The target's only tryptophan lies in the site studied here, a patch of mostly helical surface on the pectinesterase inhibitor domain-containing protein of *Manihot esculenta* (cassava). Around that broad aromatic ring are greasy residues and an unusual number of lysines and arginines, so the surface offers both oily contact and positive charge. The structures were all predicted, and the judgments of binding were drawn from how those predicted interfaces scored; nothing was measured.

Target sequence: MKFLMFLFLFYFSTSTSVQGADIIEETCKKTEYYDLCVKTLRSDPRSSNADLKGLTQITLEASLVFGRGAFIKIKKMYNETKDKGLKSCLHVCVENYELAVVINLPGAIKLLGRNKFNDVNSYLSAAYDAPETCLDSFSEEPKTDVPPALAAWNDHFEQLCTIALDMLSNLGN

The tryptophan is W153. Near it lie F66, A149 and H156, while K39, R68, K73 and K76 supply positive charge, and E61 and E98 are acidic exceptions. The binder is a 65-residue minibinder with three helices.

Starting binder sequence: EEEEEEEEEEEEQFEKVKEFLKEIFHSDFDIEDYDEILSFMEENNISASIIVAALSELLEEEEKE

Backbone model:
Amino acid sequence: MKFLMFLFLFYFSTSTSVQGADIIEETCKKTEYYDLCVKTLRSDPRSSNADLKGLTQITLEASLVFGRGAFIKIKKMYNETKDKGLKSCLHVCVENYELAVVINLPGAIKLLGRNKFNDVNSYLSAAYDAPETCLDSFSEEPKTDVPPALAAWNDHFEQLCTIALDMLSNLGN
Amino acid sequence: EEEEEEEEEEEEQFEKVKEFLKEIFHSDFDIEDYDEILSFMEENNISASIIVAALSELLEEEEKE
């Protein structure tokens, strides 16, 4: 009798101690880049108490962190390059990354705070386009190869913006 | 009452972030540098918004040449 009561209480304890799914993992499972999403969110102390809107803001800010870092390096590459073909391509990259990190992502973050989700999507999509526009400039210079570092920065920035777009698609209008 | 102590802590944290970011951007920036920023944030209890602000200040310093 007492032994069965103890097992029953222990069973209920284990059942009730099973928490619901982690909001970070549930959110990131709905994105194209689960591992990057989880790594990004768990590194920010605000994520432990965030709702989906808060996680979206954190992801936009992380995109801005990486985008500004890449922008700094792309500007340096542009300034140091003497090859006319590469310099022309990098000029397009500099301009589009500047728009992404000075205008589009800061604007998206501001609009998210006002629950203007359609406007957030427009600003974020424009930032998302910067890597593709940068790479497309190399189609105009067929003898110029994409620097490996630039290709990697473009891929990573695109991935972060994609995660934010995926999260935003799950926020209501 | 606690406002002055919080303000001093925020200033120290921001300078620590700027020092870290300057060290990162002495070398080539890549995916591993993003991971180092994330690790720095986690170890020091720092949000991405503070990293963004510090990067903005470093970018402004560059433009004032």

In the starting model, binder F25 and F29 packed against the target around G69, and F29 also made a backbone hydrogen bond to W153. On helix 2, Y34 lay against F66, H156 and L160 and hydrogen-bonded to T40, while D35 formed a salt bridge with K39. On helix 3, V52 and L55 ran along L64, V65 and R68. This design was the first current lead.

The first step combined F29→L, E42→N, A48→Q and V52→P. It is expected to be a much weaker binder than the current lead. Before the changes, F29 packed on F66, G69, A70 and K73, A48 packed on E61 with a backbone hydrogen bond to D44, and V52 packed on L64 with a backbone hydrogen bond to R68; E42 was marginal. The new model placed the binder too uncertainly to compare contacts. Proline cannot offer a backbone N–H for hydrogen bonding, which may have hurt, but the four changes cannot be separated. The starting design stayed in place.

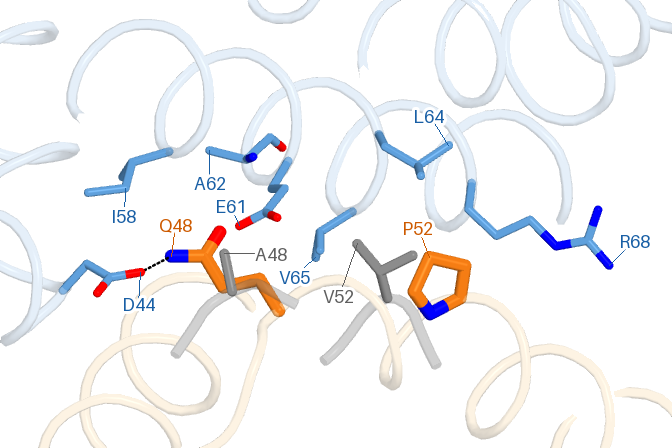
Changes A48→Q and V52→P, with old side chains in gray, new ones in orange and target residues, including D44, E61, L64 and R68, in blue. In every panel, a dashed line is a polar contact in that particular model; the description keeps to bonds found in a majority of the models.

The second step made one change on helix 2, Y34→F. It is expected to bind about as well as the current lead, which was kept. The ring still packed on F66, H156 and L160 and now touched V65, while the hydrogen bond to target T40 disappeared. Phenylalanine keeps the aromatic face and lacks only the hydroxyl, so the ring probably matters more here than that bond.

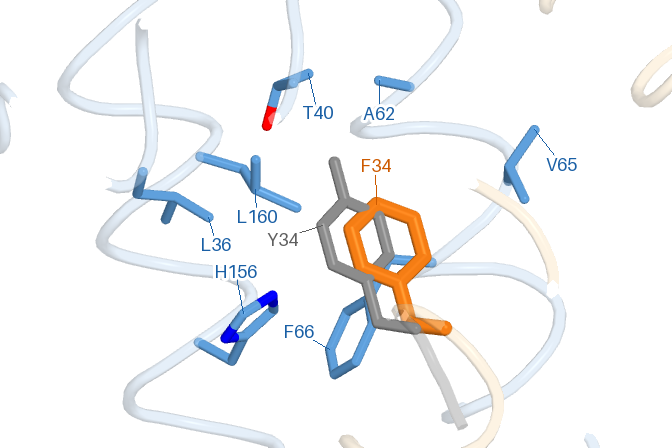
Change Y34→F beside target residues T40, V65, F66, H156 and L160.

Next came F25→Q, S27→A, I37→G and V52→M together. The combination is expected to be a much weaker binder, and the lead did not change. In the lead, F25 packed on G69 and I72, S27 made a backbone hydrogen bond to K73, I37 packed on V65, and V52 sat against L64. No reliable pose came back for the variant. Two greasy side chains were lost at once, a plausible cost on an oily surface, though no single change can be blamed.

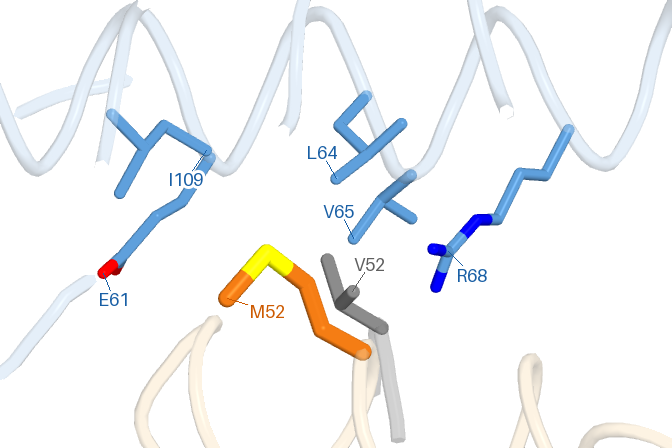
Change V52→M beside target residues E61, L64, V65 and R68.

I51→M, on helix 3, was the only change in the fourth step. It is expected to bind about as well as the current lead, so the starting design remained. I51 had packed on target V65, and M51 only grazed it. Both side chains are oily, which may be why the weaker contact cost so little.

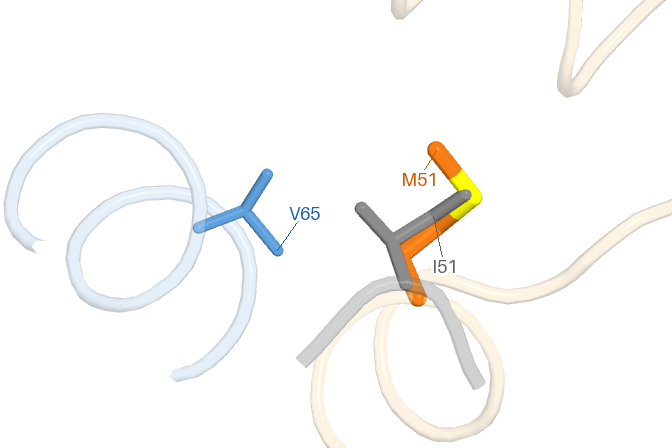
Change I51→M beside target residue V65.

The fifth step shortened a helix 3 side chain with V52→A. It is expected to be a stronger binder, and it became the current lead. A52 still packed on L64 and kept its backbone hydrogen bond to R68, although nearby S56 lost its own hydrogen bond to R68. The contact list shows no clear gain; the smaller side chain may simply have relieved crowding against the target.

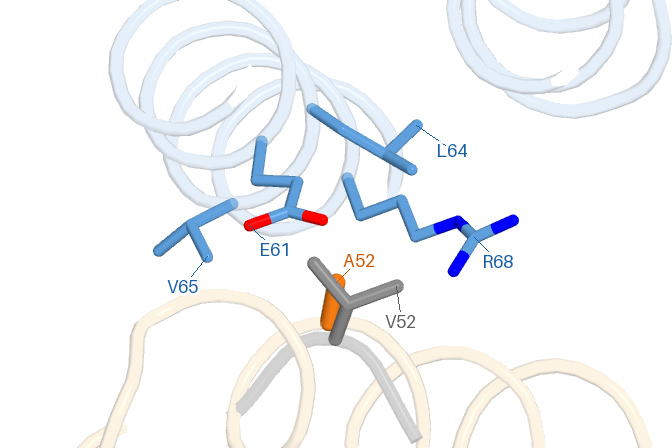
Change V52→A beside target residues E61, L64, V65 and R68.

With A52 in place, the sixth step tested D35→V on helix 2. It is expected to be a weaker binder, and it was set aside. D35 had packed on K39 and formed a salt bridge with it; V35 scarcely met that lysine. Valine has no charge to pair with K39, the likeliest reason for the loss.

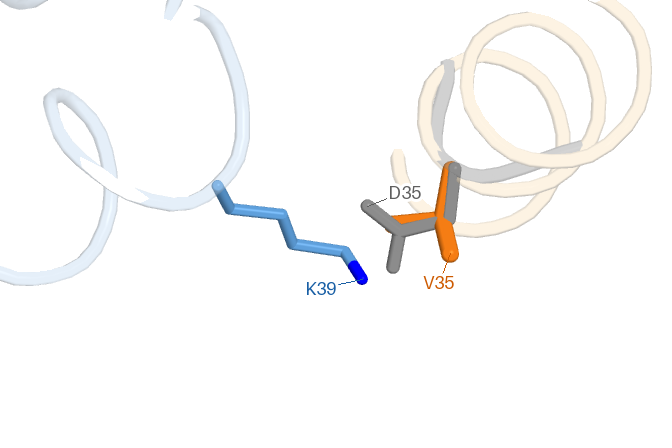
Change D35→V beside target residue K39.

The same position was tested again with D35→Q. This too is expected to be a weaker binder than the current lead, which held. Glutamine is polar but uncharged, so the salt bridge to K39 was gone and only slight contact remained. Y34 also lost its hydrogen bond to T40, and I37 its packing on V65. Polarity alone apparently did not replace the negative charge.

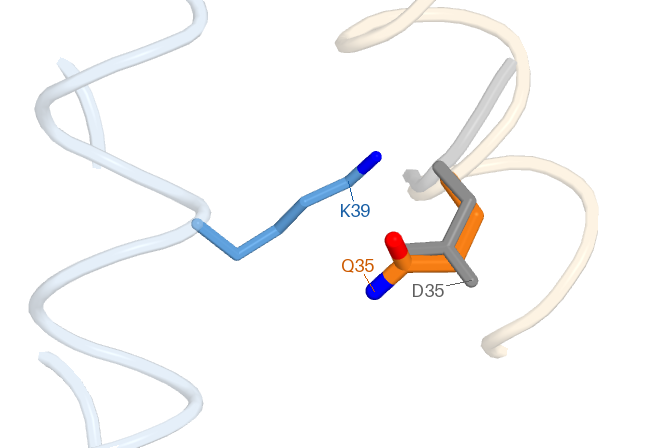
Change D35→Q beside target residue K39.

One helical turn along, the eighth step made L38→M. It is expected to be a weaker binder, and the lead was unchanged. L38 had packed on K39, T40 and S43, whereas M38 kept K39 and S43 but lost T40. Since both residues are oily, the difference probably lies in shape, with the longer, more flexible methionine fitting less well.

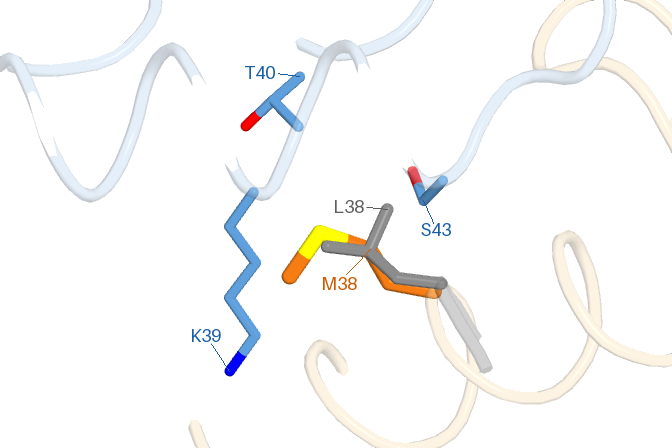
Change L38→M beside target residues K39, T40 and S43.

The ninth step placed an acid on helix 3 with A53→D. It is expected to bind about as well as the current lead, and was not carried forward. Both side chains lay at the edge of the interface, with only a glancing contact to R68. The new acid formed no salt bridge there, in keeping with the flat result.

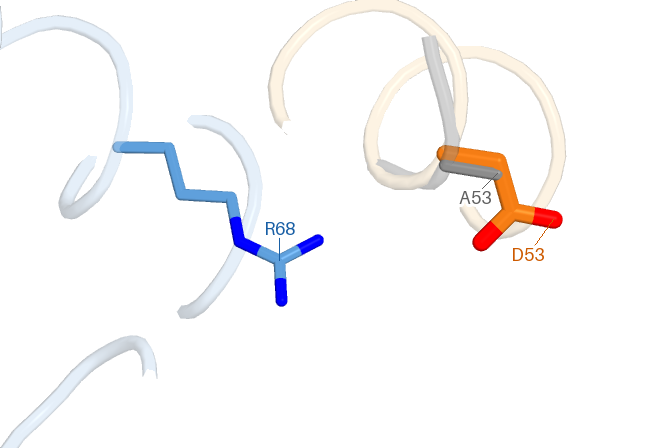
Change A53→D beside target residue R68.

The tenth step joined M41→F, E42→F, S47→K and I51→L. The set is expected to be a much weaker binder, leaving the lead as it was. Previously M41 packed on D44, S47 on R46 and I51 on V65, with E42 near S43. The variant had no trustworthy pose, so its contacts say nothing about the cause. K47 would bring positive charge towards R46, one possible problem among four changes.

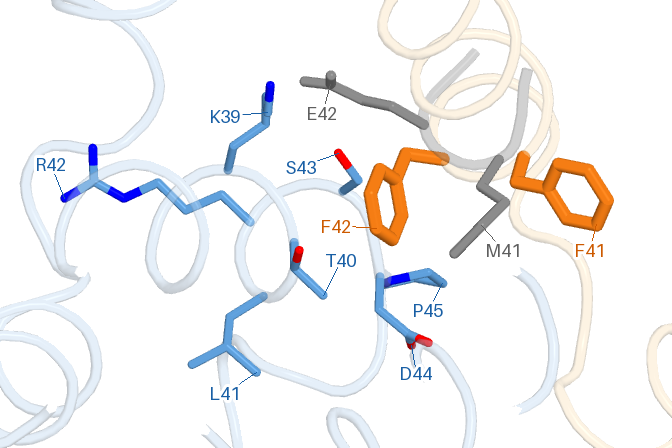
Changes M41→F and E42→F, laid onto the earlier design's pose, near target residues K39, R42, S43 and D44.

I31→G, Y34→F, D35→N and S49→E made up the eleventh step. Together they are expected to bind about as well as the current lead, which stayed. G31 gave up the packing on F66 and H156, F34 kept its ring contacts without the hydrogen bond to T40, and N35 still packed on K39 but lost the salt bridge. E49 gained a salt bridge with R46 while sitting close to the like-charged E61. That new charge pair may have offset losses elsewhere, but the group hides each change's share.

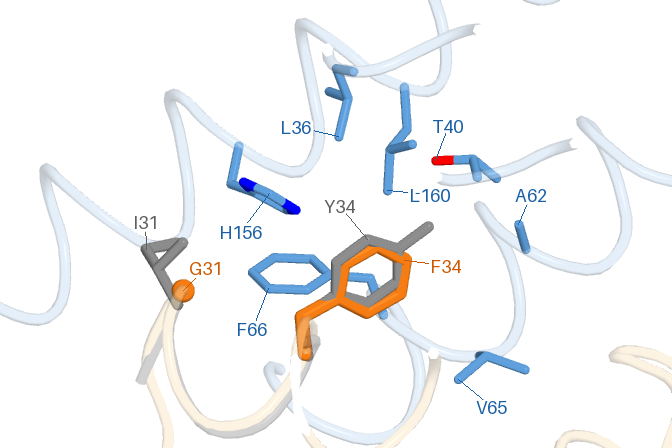
Changes I31→G and Y34→F beside target residues T40, V65, F66, H156 and L160.

The twelfth step made L55→S on helix 3. It is expected to be a stronger binder, and it took over as the current lead. L55 had packed on V65 and R68; S55 instead hydrogen-bonded to R68. A small polar side chain probably suits the charged arginine better than a greasy one. F25 also came to pack on R68, and D28 formed a salt bridge with K76, while I31 lost its packing on F66 and H156.

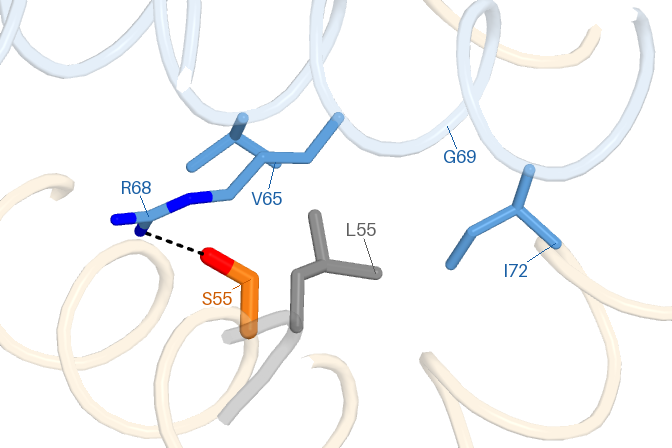
Change L55→S beside target residues V65, R68, G69 and I72.

Four changes followed in the thirteenth step: I24→T, E42→P, S49→D and A52→D. They are expected to give a much weaker binder, so S55 and A52 remained in the lead. T24 lost the backbone hydrogen bond to K73, and the D28 salt bridge with K76 also vanished. Yet D49 formed a salt bridge with R46, and D52 one with R68. These contacts do not explain so large a drop, and the changes cannot be told apart.

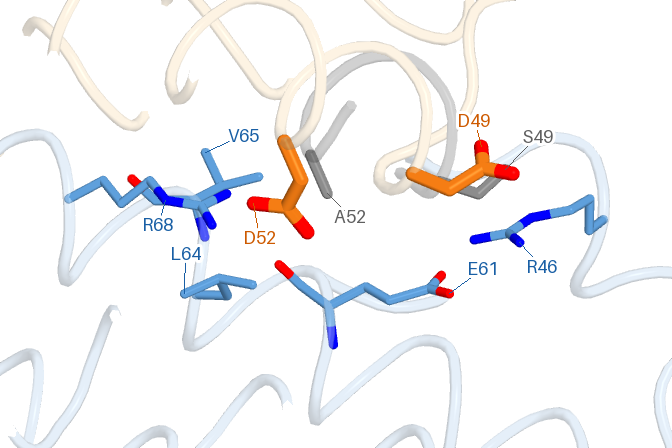
Changes S49→D and A52→D beside target residues R46, E61, L64, V65 and R68.

The fourteenth step brought D28→Y, D35→Y, L38→T and S55→Y. It is expected to be a much weaker binder, and the lead stood. Before the changes, D28 and D35 formed salt bridges with K76 and K39, L38 packed on K39, T40 and S43, and S55 hydrogen-bonded to R68. The variant could not be placed with confidence. Losing two acids on a lysine-rich surface is a likely part of the cost, but not a proven one.

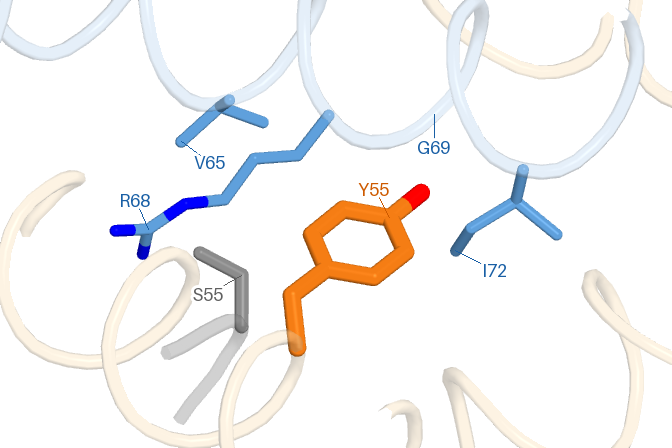
Change S55→Y beside target residues V65, R68, G69 and I72.

In the fifteenth step, N45→Q, I51→M, L59→M and E63→L were made together. The set is expected to be a stronger binder, and all four entered the current lead. M59 kept the packing of L59 on R68, F71 and I72. E63 had sat near the like-charged E98, while L63 packed on F71; next to it, E62 gained a salt bridge with K75. Q45 and M51 touched the target less than before. Swapping a repelled acid for an oily residue may have helped, though the credit cannot be divided.

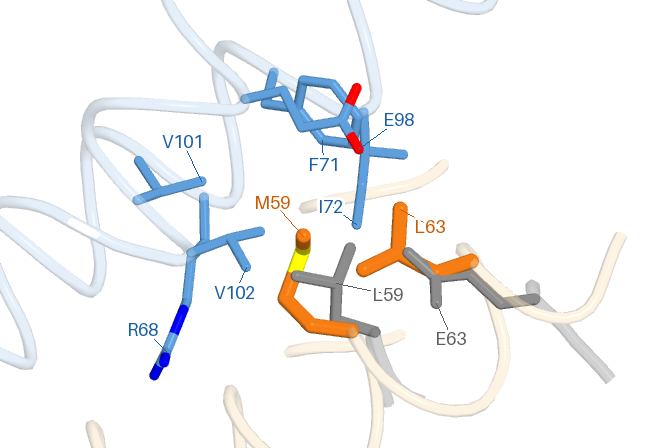
Changes L59→M and E63→L beside target residues R68, F71, I72 and E98.

The sixteenth step changed F25→L on helix 1. It is expected to be a weaker binder and was not adopted. F25 had packed on V65, R68, G69 and I72; L25 kept only I72, though it gained a backbone hydrogen bond to K73. I24, S27 and D28 each lost a hydrogen bond to that lysine. Leucine is smaller and has no aromatic ring, so it probably covers this patch less fully.

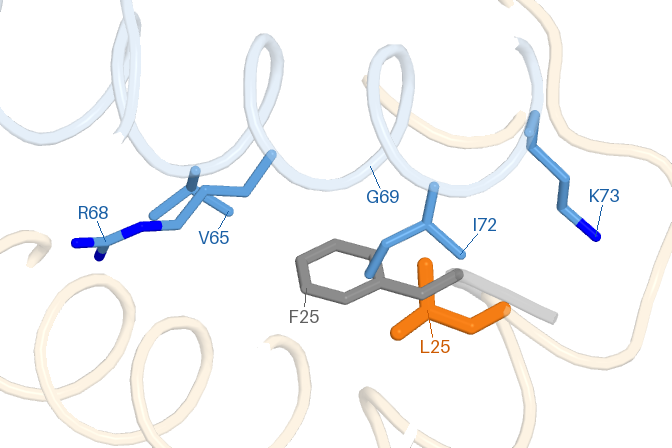
Change F25→L beside target residues V65, R68, G69, I72 and K73.

The best design overall was therefore the fifteenth step's, carrying V52→A, L55→S, N45→Q, I51→M, L59→M and E63→L. It is expected to be a much stronger binder than the starting design.

Final binder sequence: EEEEEEEEEEEEQFEKVKEFLKEIFHSDFDIEDYDEILSFMEENQISASIMAAASSELMEEELKE

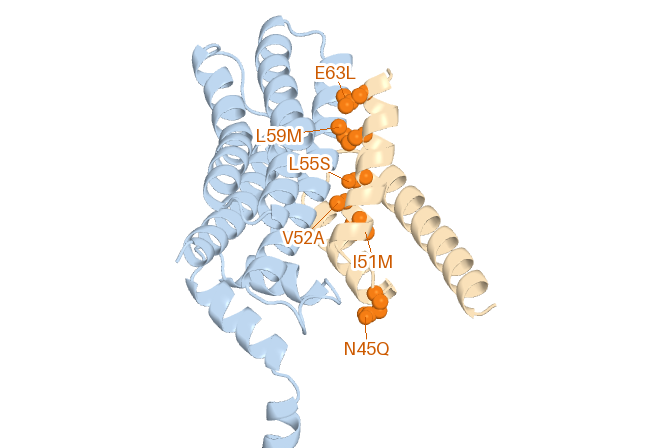
The whole final complex, with the target in pale blue, the binder in pale orange and the side chains that differ from the start as orange spheres.

For this target, the predictions favor a binder that pairs oily contact with well-placed negative charge. Position 25 favors a phenylalanine against V65, R68, G69 and I72, and position 34 an aromatic ring against F66, H156 and L160, with or without the hydroxyl. Position 38 favors leucine over methionine. At position 35, aspartate facing K39 did better than valine or glutamine; asparagine passed only in a mixed group, so its own effect is unknown.

Facing L64 and R68, helix 3 favors small side chains: alanine at 52 over valine, and serine at 55 over leucine. Larger replacements at both positions appeared only in groups that fared badly, which agrees with this but does not prove it. Position 51 tolerates methionine, and position 53 is permissive. Near F71 and E98, an oily residue at 63 looks preferable to an acid, though that change was never tested alone. The predictions caution most clearly against removing the charge that meets K39 or trimming the aromatic at 25.